# Designing an antibody Fv against a fabid glutathione transferase

A tryptophan stands where a helix gives way to a short loop, at one edge of a site rich in aromatic and charged side chains. The protein is a glutathione transferase from fabids, possibly just one domain of it, and the binder is an antibody Fv.

Target sequence: MAEEVVLFAAFKAYWGEEKEREKDVEEICGLLKFLEEELKEKRFFGGKSIGMVDIIANSIAFWLGVFEEASGVKLLMREKFPKLTNWSHEFVSNSVVKECLPPREKLVAYFRNRFGGSNASK

Starting binder: VH: EVKLEESGGGLVQPGGSMKLSCVASGFTIKDYFINWVRQSPEKGLEWVAEILRAGRGGGTHYAESVKGRFTISRDDSKSSVYLQMNNLRPEDTGIYYCTRLRIFSLDYWGQGTLVTVSA VL: DIVLTQSPASLAVSLGQRATISCRASESVEILLSSMLNWFQQKPGQPPKLLIYSASNRFSGVPARFSGSGSGTDFSLNIHPMEEDDIAMYFCQQGMMIPLTFGGGTKLEIK

Backbone model:
Amino acid sequence: MAEEVVLFAAFKAYWGEEKEREKDVEEICGLLKFLEEELKEKRFFGGKSIGMVDIIANSIAFWLGVFEEASGVKLLMREKFPKLTNWSHEFVSNSVVKECLPPREKLVAYFRNRFGGSNASK
Amino acid sequence: EVKLEESGGGLVQPGGSMKLSCVASGFTIKDYFINWVRQSPEKGLEWVAEILRAGRGGGTHYAESVKGRFTISRDDSKSSVYLQMNNLRPEDTGIYYCTRLRIFSLDYWGQGTLVTVSA
Amino acid sequence: DIVLTQSPASLAVSLGQRATISCRASESVEILLSSMLNWFQQKPGQPPKLLIYSASNRFSGVPARFSGSGSGTDFSLNIHPMEEDDIAMYFCQQGMMIPLTFGGGTKLEIK
């Protein structure tokens, strides 16, 4: 499944070996580029409203944001995917979606504590 | 062939100390998080401790029931992970497994070493 | 802490029939729409062996008669057809958050 591939690549990119980060980022970017092209000029992947592809893509965007903040590692991907960045803002602003989102701050604290981040010794 | 082999268990009195060892072969241990999990008839399977790979600061995590008494450590040059257990109690009795974490799953386990804490 | 509740505690199934073991989590174990719920088999005198990871994926070498399903908080392990080699204890386990937690186990026997 695409989500599992991105999950493994993201985990390795944020908390794995630095020397392999470029390869792991390339895997993530491949999927993101596909999603960016699929979005085209739509507000959402389902057109003017949220669809199944939007839910899947949101899971990816949400968790990449959590991982970035928790690890302190920046993969510099926001400027490469402006349509997805705008889409993510529109998705999160939806009142139904907002009520369904996991508690971001709690998750950031958890992953930072378990896997290390800005507080981890290097 | 991925293999983990625990040793160092045995009988110890309450308040005593014991050090368990886990030797890995068939994979590069430094690339993996390693966990200790114990098992008893009364409590079933119970996570004990985790050690992160050394390149990410070597962080450690402990179950609340063992914090301050147990110390997990690693020596990647010997392909080994250790669990130093101090101030042992009867409720620490069980079979102790060393297991490899692959992202979110404990995919390979050793055969276990028995620790008995009894007067 | 995420509590995993397995049911039943003991199950007897005739050869060739279906065995179903349930696991319920006290909180969601989902990351990226994947559930970090694993299933283990343990035979007497042996360590647990990974059967199913991420709710539904068979680990290497696991026969197709083992299948996992569920998401969020409700999960099942199915064994069909039941074979004599499948007599064992079965545990669910969540890998999402520490403390990593396990279900209480289900003893599976031949009826």

All structures and effects here come from computation and interface scoring, not from experiment. Binder residues carry HC (heavy chain) or LC (light chain), numbered sequentially along each chain; unprefixed residues belong to the target. Each round edits the parent, the best design so far.

## Round 1

Q: What follows from LC p.Leu32Pro + p.Ser34Arg + p.Ser54Phe?

A: Predicted affinity is about unchanged, so the parent stays. In CDR-L1, LC Leu32 rests against Leu7, Ser59 and Trp63; in a shifted pose, proline meets Pro102, Pro103, Lys106 and Leu107 instead. LC Arg34 only grazes Glu3 and Trp63, and LC Phe54 finds no lasting partner. Gains elsewhere, including a salt bridge from HC Lys30 to Glu20, may offset the lost hydrogen bond from HC His61 to the Arg114 backbone.

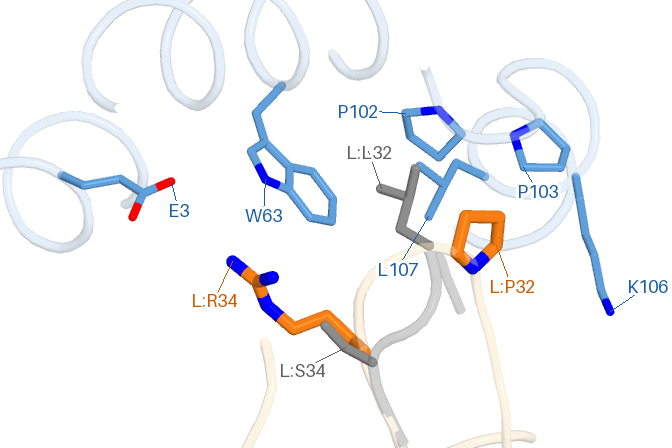
LC p.Leu32Pro + p.Ser34Arg near Glu3, Trp63, Pro102 and Leu107, with old side chains gray, new ones orange and target residues blue. The close-ups each come from a single predicted structure, whose polar contacts are dashed; the text goes by what most predictions agree on, which may be fewer bonds.

## Round 2

Q: How does HC p.Phe104Leu + LC p.Glu27Lys + LC p.Leu32Pro compare?

A: It scores level with the parent, which is kept. The pose shifts again. In CDR-H3, HC Phe104 touches Leu7 and Phe111, whereas leucine touches Tyr110, Phe111 and Phe115. LC Pro32 moves to Pro103, Lys106 and Leu107, and LC position 27 stays out of steady contact. One hydrophobic arrangement seems to replace another of similar worth.

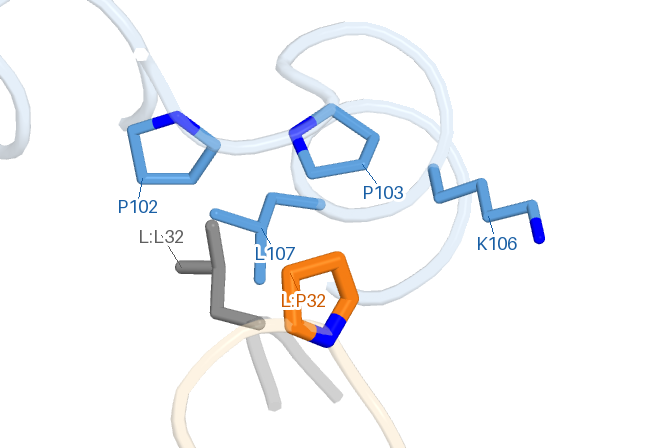
LC p.Leu32Pro with Pro102, Pro103, Lys106 and Leu107.

## Round 3

Q: What is the effect of HC p.Leu52Ile + HC p.Arg56His + LC p.Ser34Gly?

A: The predicted effect is negative, and the parent remains. In its CDR-H2, HC Leu52 lies against Phe115 and HC Arg56 against Trp15, close to the like charge of Arg21. LC Ser34 just brushes Glu3. The variant cannot be placed reliably, so contacts cannot show which edit is responsible.

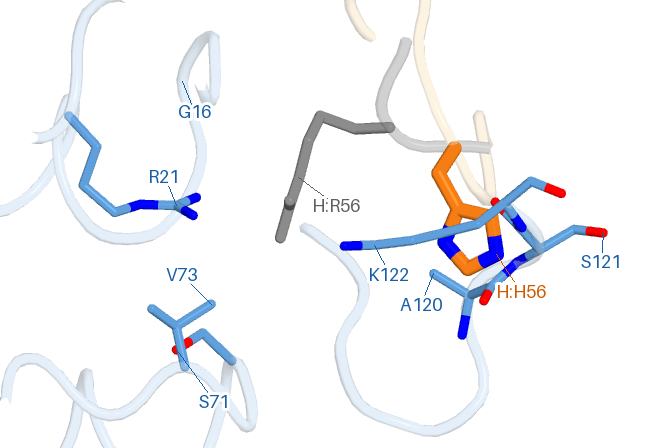
HC p.Arg56His overlaid on the parent's pose, near Gly16, Arg21, Ser71 and Val73.

## Round 4

Q: What does LC p.Leu32Tyr do alone?

A: Predicted affinity holds steady, and the edit is not adopted. Tyrosine leaves Leu7 and Trp63, hydrogen bonds to Asn58, and leans on Ser59, Phe62 and Pro102. The larger, more polar side chain apparently gains about as much as it gives up.

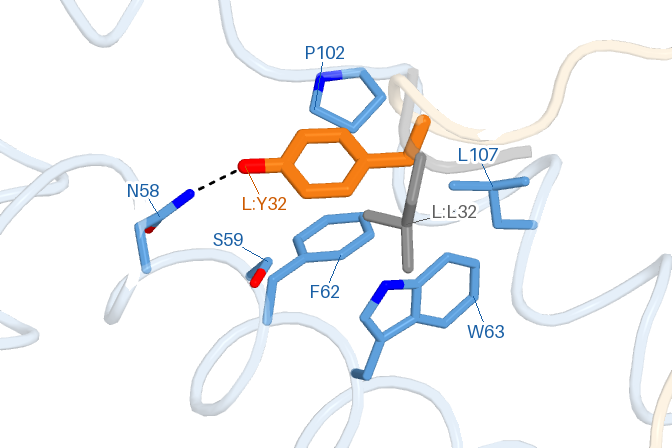
LC p.Leu32Tyr among Asn58, Ser59, Phe62, Trp63 and Pro102.

## Round 5

Q: How does LC p.Ile98Glu, in CDR-L3, fare?

A: Predicted affinity falls, so the isoleucine stays. It packs against Arg114, and an acid might seem a natural partner, yet the variant has no dependable pose. Arg114 already forms a salt bridge with HC Glu50. A second carboxylate may crowd that pair while removing nonpolar cover from the arginine.

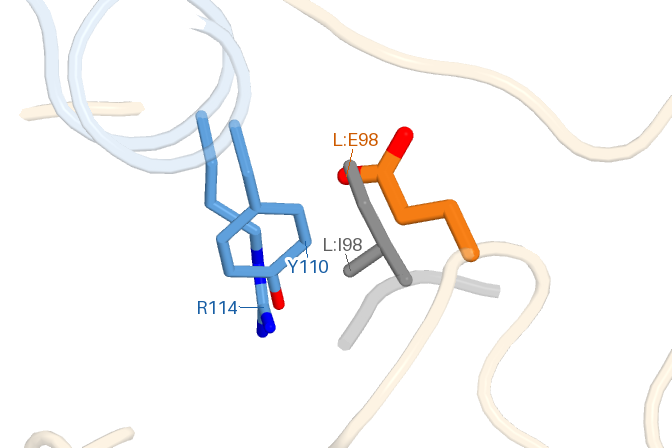
LC p.Ile98Glu beside Tyr110 and Arg114.

## Round 6

Q: What happens with HC p.Leu52Ile + HC p.Leu101Arg + LC p.Ile31Thr?

A: The variant is inferior by the score and is set aside. In the parent, HC Leu52 contacts Phe115, HC Leu101 skims Arg114, and LC Ile31 contacts Trp63. No trustworthy pose emerges for the variant. Repulsion between the new arginine and Arg114 is plausible, as is poorer packing by the smaller, polar threonine, but neither is tested alone.

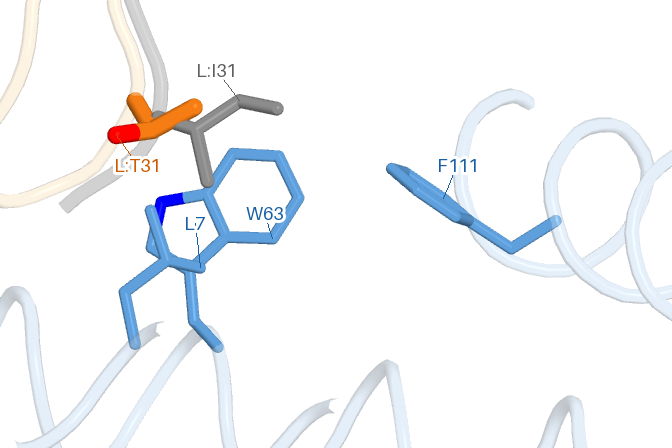
LC p.Ile31Thr overlaid on the parent's pose, with Leu7, Trp63 and Phe111.

## Round 7

Q: What comes of HC p.Leu52Tyr?

A: The predicted effect is neutral, leaving the parent in place. The ring trades Phe115 for Phe11 and Trp15, and hydrogen bonds to the Trp15 backbone. Meanwhile HC His61 loses its bond to Arg114 and LC Leu32 leaves Trp63, which may cancel the benefit.

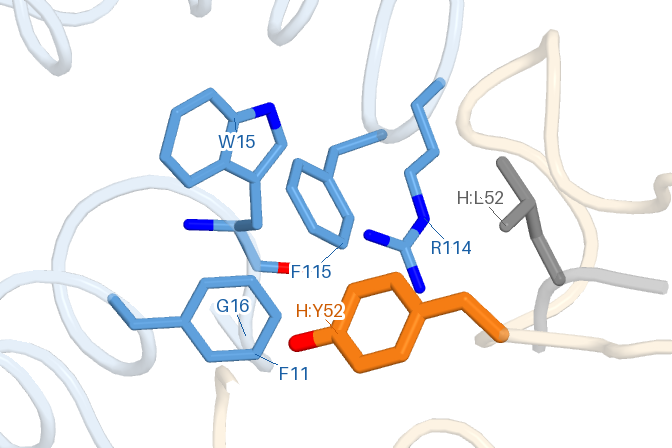
HC p.Leu52Tyr with Phe11, Trp15 and Phe115.

## Round 8

Q: Where does HC p.Gly57Thr + HC p.Ile103Leu + LC p.Met96Ile rank?

A: It ranks alongside the parent and is not carried forward. HC Thr57 reaches Gly117, where glycine had no steady contact. HC Leu103 adds Leu7 to the isoleucine's Phe8 and Phe11. LC Ile96 keeps the backbone hydrogen bond to Tyr110 and also packs against it. Extra contacts evidently need not raise predicted affinity.

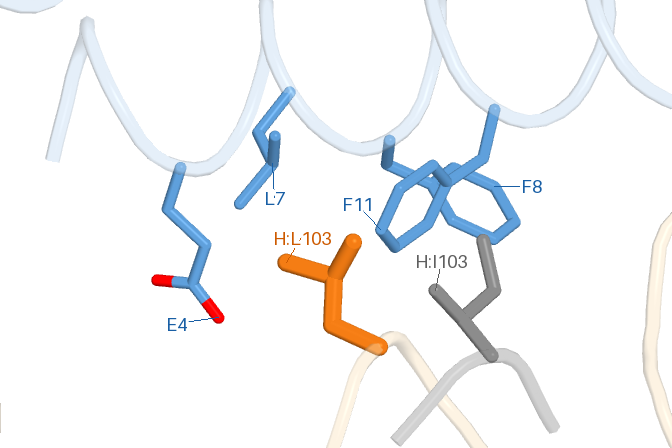
HC p.Ile103Leu with Glu4, Leu7, Phe8 and Phe11.

## Round 9

Q: What is the result of HC p.Ile103Tyr, in CDR-H3?

A: Predicted affinity rises, and this design becomes the parent. Isoleucine touches Phe8 and Phe11; tyrosine spans Phe8 and Lys12, a helical turn apart. A broad ring probably suits both the phenylalanine and the lysine's hydrocarbon stem. CDR-L1 also gains contacts with Glu3, Val6 and Phe67. The credit belongs to this lone edit, though some of its effect may be indirect.

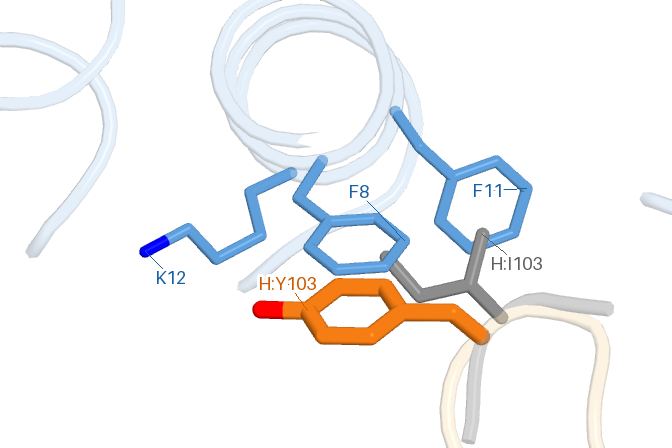
HC p.Ile103Tyr with Phe8, Phe11 and Lys12.

## Round 10

Q: How does the design respond to HC p.Leu101Tyr + p.Tyr103Phe + p.Phe104Asp?

A: Predicted affinity decreases sharply, and the parent is retained. The edits replace a leucine grazing Arg114, the tyrosine on Phe8 and Lys12, and a phenylalanine now lying on Leu7 and Phe11. The variant's placement is too uncertain to read. Aspartate is the likeliest cause, since burying charge among hydrophobic residues is costly, but the other edits may contribute.

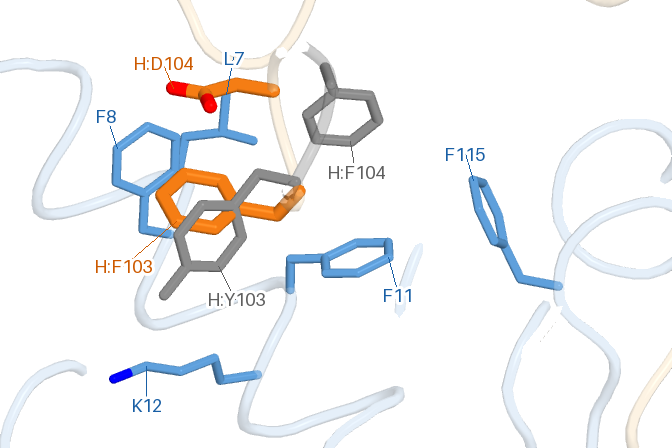
HC p.Tyr103Phe + p.Phe104Asp overlaid on the parent's pose, with Leu7, Phe8, Phe11 and Lys12.

## Round 11

Q: What does HC p.Leu52Val + HC p.Phe104Val + LC p.Leu32Ile bring?

A: The predicted effect is negative, so none of the edits is kept. HC Val52 loses Phe115 and only brushes Arg114, while HC Val104 keeps Phe11 but loses Leu7. LC Ile32 retains Val6, Leu7, Ile60 and Trp63 and adds Phe67. The valines look too short to fill the space they inherit.

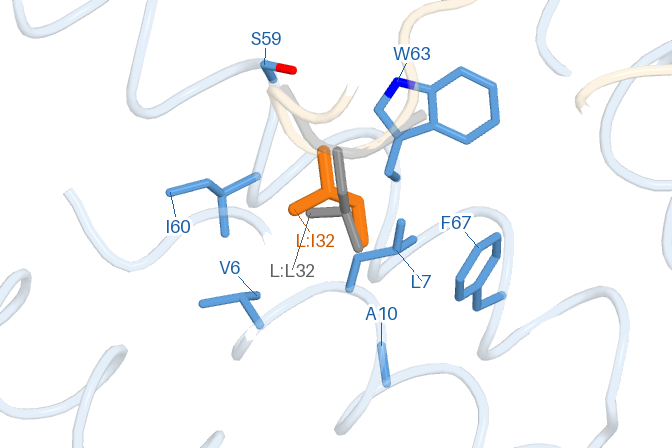
LC p.Leu32Ile among Val6, Leu7, Ile60, Trp63 and Phe67.

## Round 12

Q: How does LC p.Ile31Val + p.Leu32Ile + p.Leu100Val perform?

A: Predicted affinity falls, and the parent stands. LC Ile31 touches Leu7, Trp63, Phe67 and Phe111, but in the shifted pose valine holds only Phe111. LC Ile32 exchanges Val6 and Ile60 for Phe11 and Phe67, and LC position 100 still just skims Arg114. Thinner hydrophobic packing probably outweighs new heavy-chain hydrogen bonds to Glu17 and Asn119.

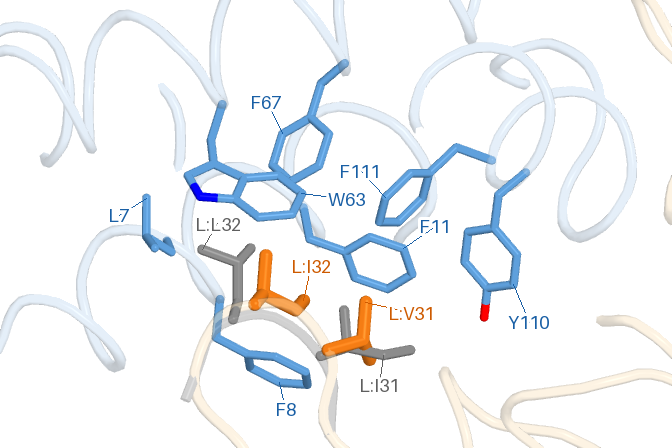
LC p.Ile31Val + p.Leu32Ile with Leu7, Phe11, Trp63, Phe67 and Phe111.

## Round 13

Q: What follows from HC p.Gly55Arg + p.Arg56His + p.Phe104Trp?

A: This variant is superior by the score and takes over as parent. Where glycine had no steady partner, HC Arg55 forms a salt bridge with Glu18 and hydrogen bonds to the Gly16 backbone, despite nearby Arg21. HC His56 keeps Trp15, adds Gly116 and bonds backbone to backbone with Gly117. HC Trp104 leaves Leu7 to nestle among Phe8, Phe11, Phe111 and Phe115, hydrogen bonding to Tyr110.

The pose shifts, bringing HC Tyr32 and HC Arg102 to Glu17 and HC His61 to Asn113, while LC Ile31 leaves Leu7 and Trp63. Aromatic packing and charge pairing both plausibly help, but their shares cannot be separated.

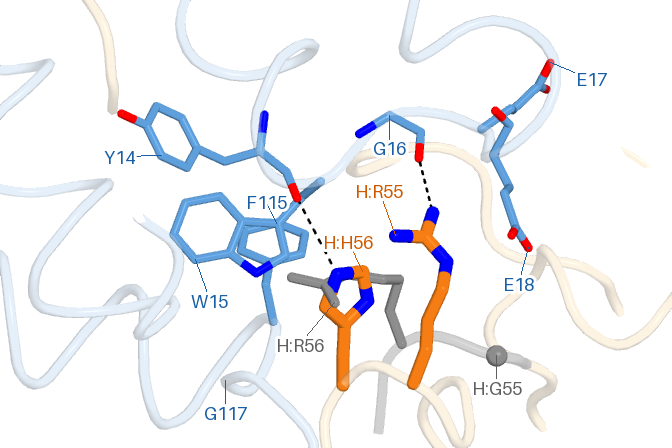
HC p.Gly55Arg + p.Arg56His with Trp15, Gly16, Glu17, Glu18 and Gly117.

## Round 14

Q: What is the effect of HC p.Leu52Met?

A: Predicted affinity is essentially the same, so leucine stays. Methionine preserves the Phe115 contact and extends to Gly116, suggesting that a flexible hydrophobic side chain serves equally well here.

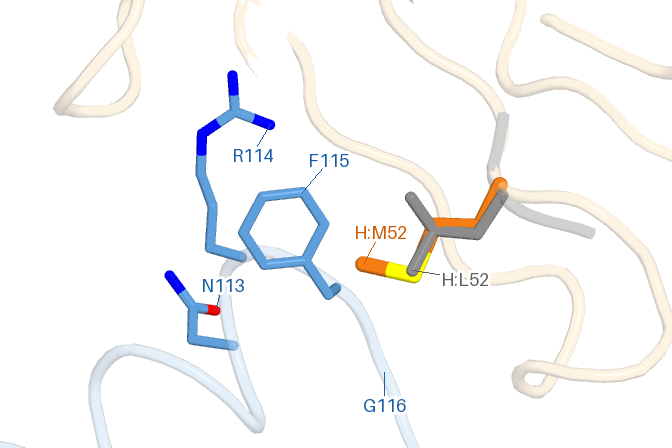
HC p.Leu52Met with Arg114, Phe115 and Gly116.

## Round 15

Q: What happens with LC p.Ser34Arg + p.Met96Phe + p.Met97Gln?

A: Predicted affinity increases, and all three edits pass into the new parent. LC Ser34 hardly reaches Glu4, whereas arginine forms a salt bridge with it and also lies against Phe8. LC Phe96 keeps the packing and backbone bond to Tyr110 and adds a backbone bond to Arg114. LC Gln97 gives up methionine's Tyr110 contact. The salt bridge is a likely, though unisolated, contributor. The same arginine formed none in round 1, so its value probably depends on the pose.

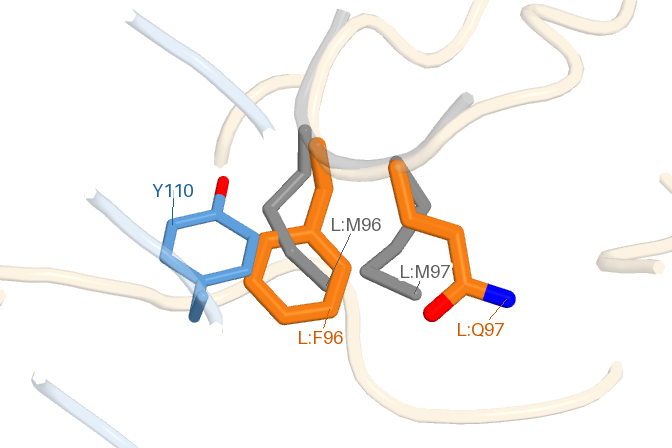
LC p.Met96Phe + p.Met97Gln beside Tyr110.

## Round 16

Q: How does HC p.Arg53Leu + HC p.Trp104Phe + LC p.Phe96Tyr compare?

A: It is inferior by the score, and the parent is unchanged. HC Leu53 loses arginine's hydrogen bond to the Trp15 backbone. HC Phe104 loses Phe111 and, lacking the indole NH, the bond to Tyr110. LC Tyr96 keeps Tyr110 but drops the bond to Arg114. The salt bridge from HC Arg102 to Glu17 also disappears. These losses together probably explain the decline.

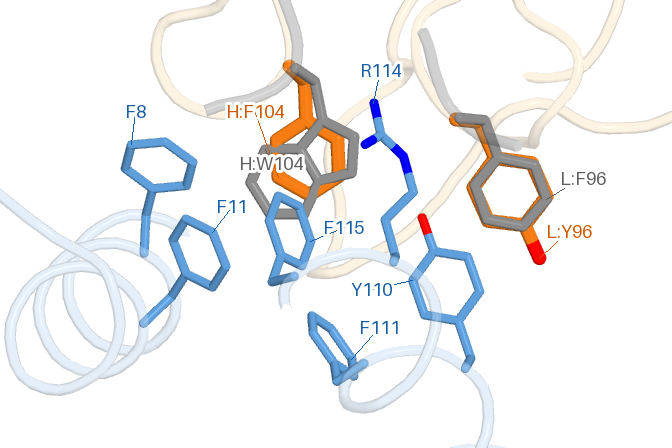
HC p.Trp104Phe + LC p.Phe96Tyr with Phe8, Phe11, Tyr110, Phe111, Arg114 and Phe115.

## What this target wants

The best design is that of round 15, which also carries the edits of rounds 9 and 13. It is far superior to the start by the score, and its predicted interface is moderately confident.

Final binder: VH: EVKLEESGGGLVQPGGSMKLSCVASGFTIKDYFINWVRQSPEKGLEWVAEILRARHGGGTHYAESVKGRFTISRDDSKSSVYLQMNNLRPEDTGIYYCTRLRYWSLDYWGQGTLVTVSA VL: DIVLTQSPASLAVSLGQRATISCRASESVEILLRSMLNWFQQKPGQPPKLLIYSASNRFSGVPARFSGSGSGTDFSLNIHPMEEDDIAMYFCQQGFQIPLTFGGGTKLEIK

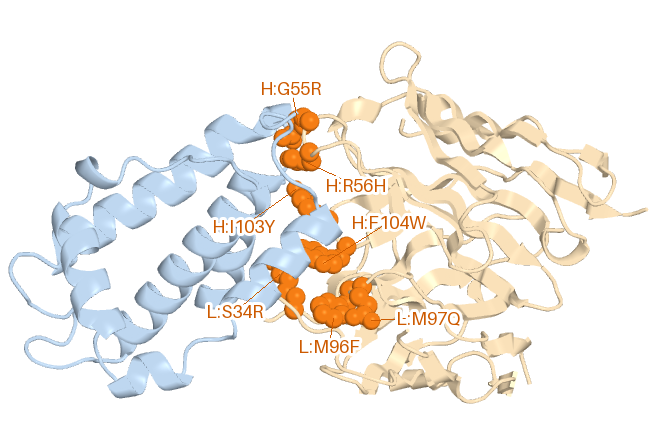
The final complex, with the target pale blue, the binder pale orange and side chains that differ from the start as orange spheres.

The predictions favor large aromatics in CDR-H3: tyrosine at HC 103 over Phe8, Phe11 and Lys12, and tryptophan at HC 104 among the phenylalanines and Tyr110. Only the tyrosine shows its benefit as a single edit. Hydrophobic side chains surround this core, with leucine or methionine at HC 52 on Phe115, LC Ile31 and LC Phe96 on Tyr110, and LC Leu32 on Trp63 and Phe67.

At the rim, they favor arginines at HC 55, HC 102 and LC 34, facing Glu18, Glu17 and Glu4. HC Glu50 pairs with Arg114, while HC Arg53 and HC His56 hold the backbone at Trp15 and Gly117.

The predictions disfavor glutamate at LC 98, despite the neighboring Arg114. With less certainty, because the edits come in groups, they also disfavor aspartate or valine at HC 104, isoleucine or valine at HC 52, smaller side chains at LC 31, and arginine or tyrosine at HC 101.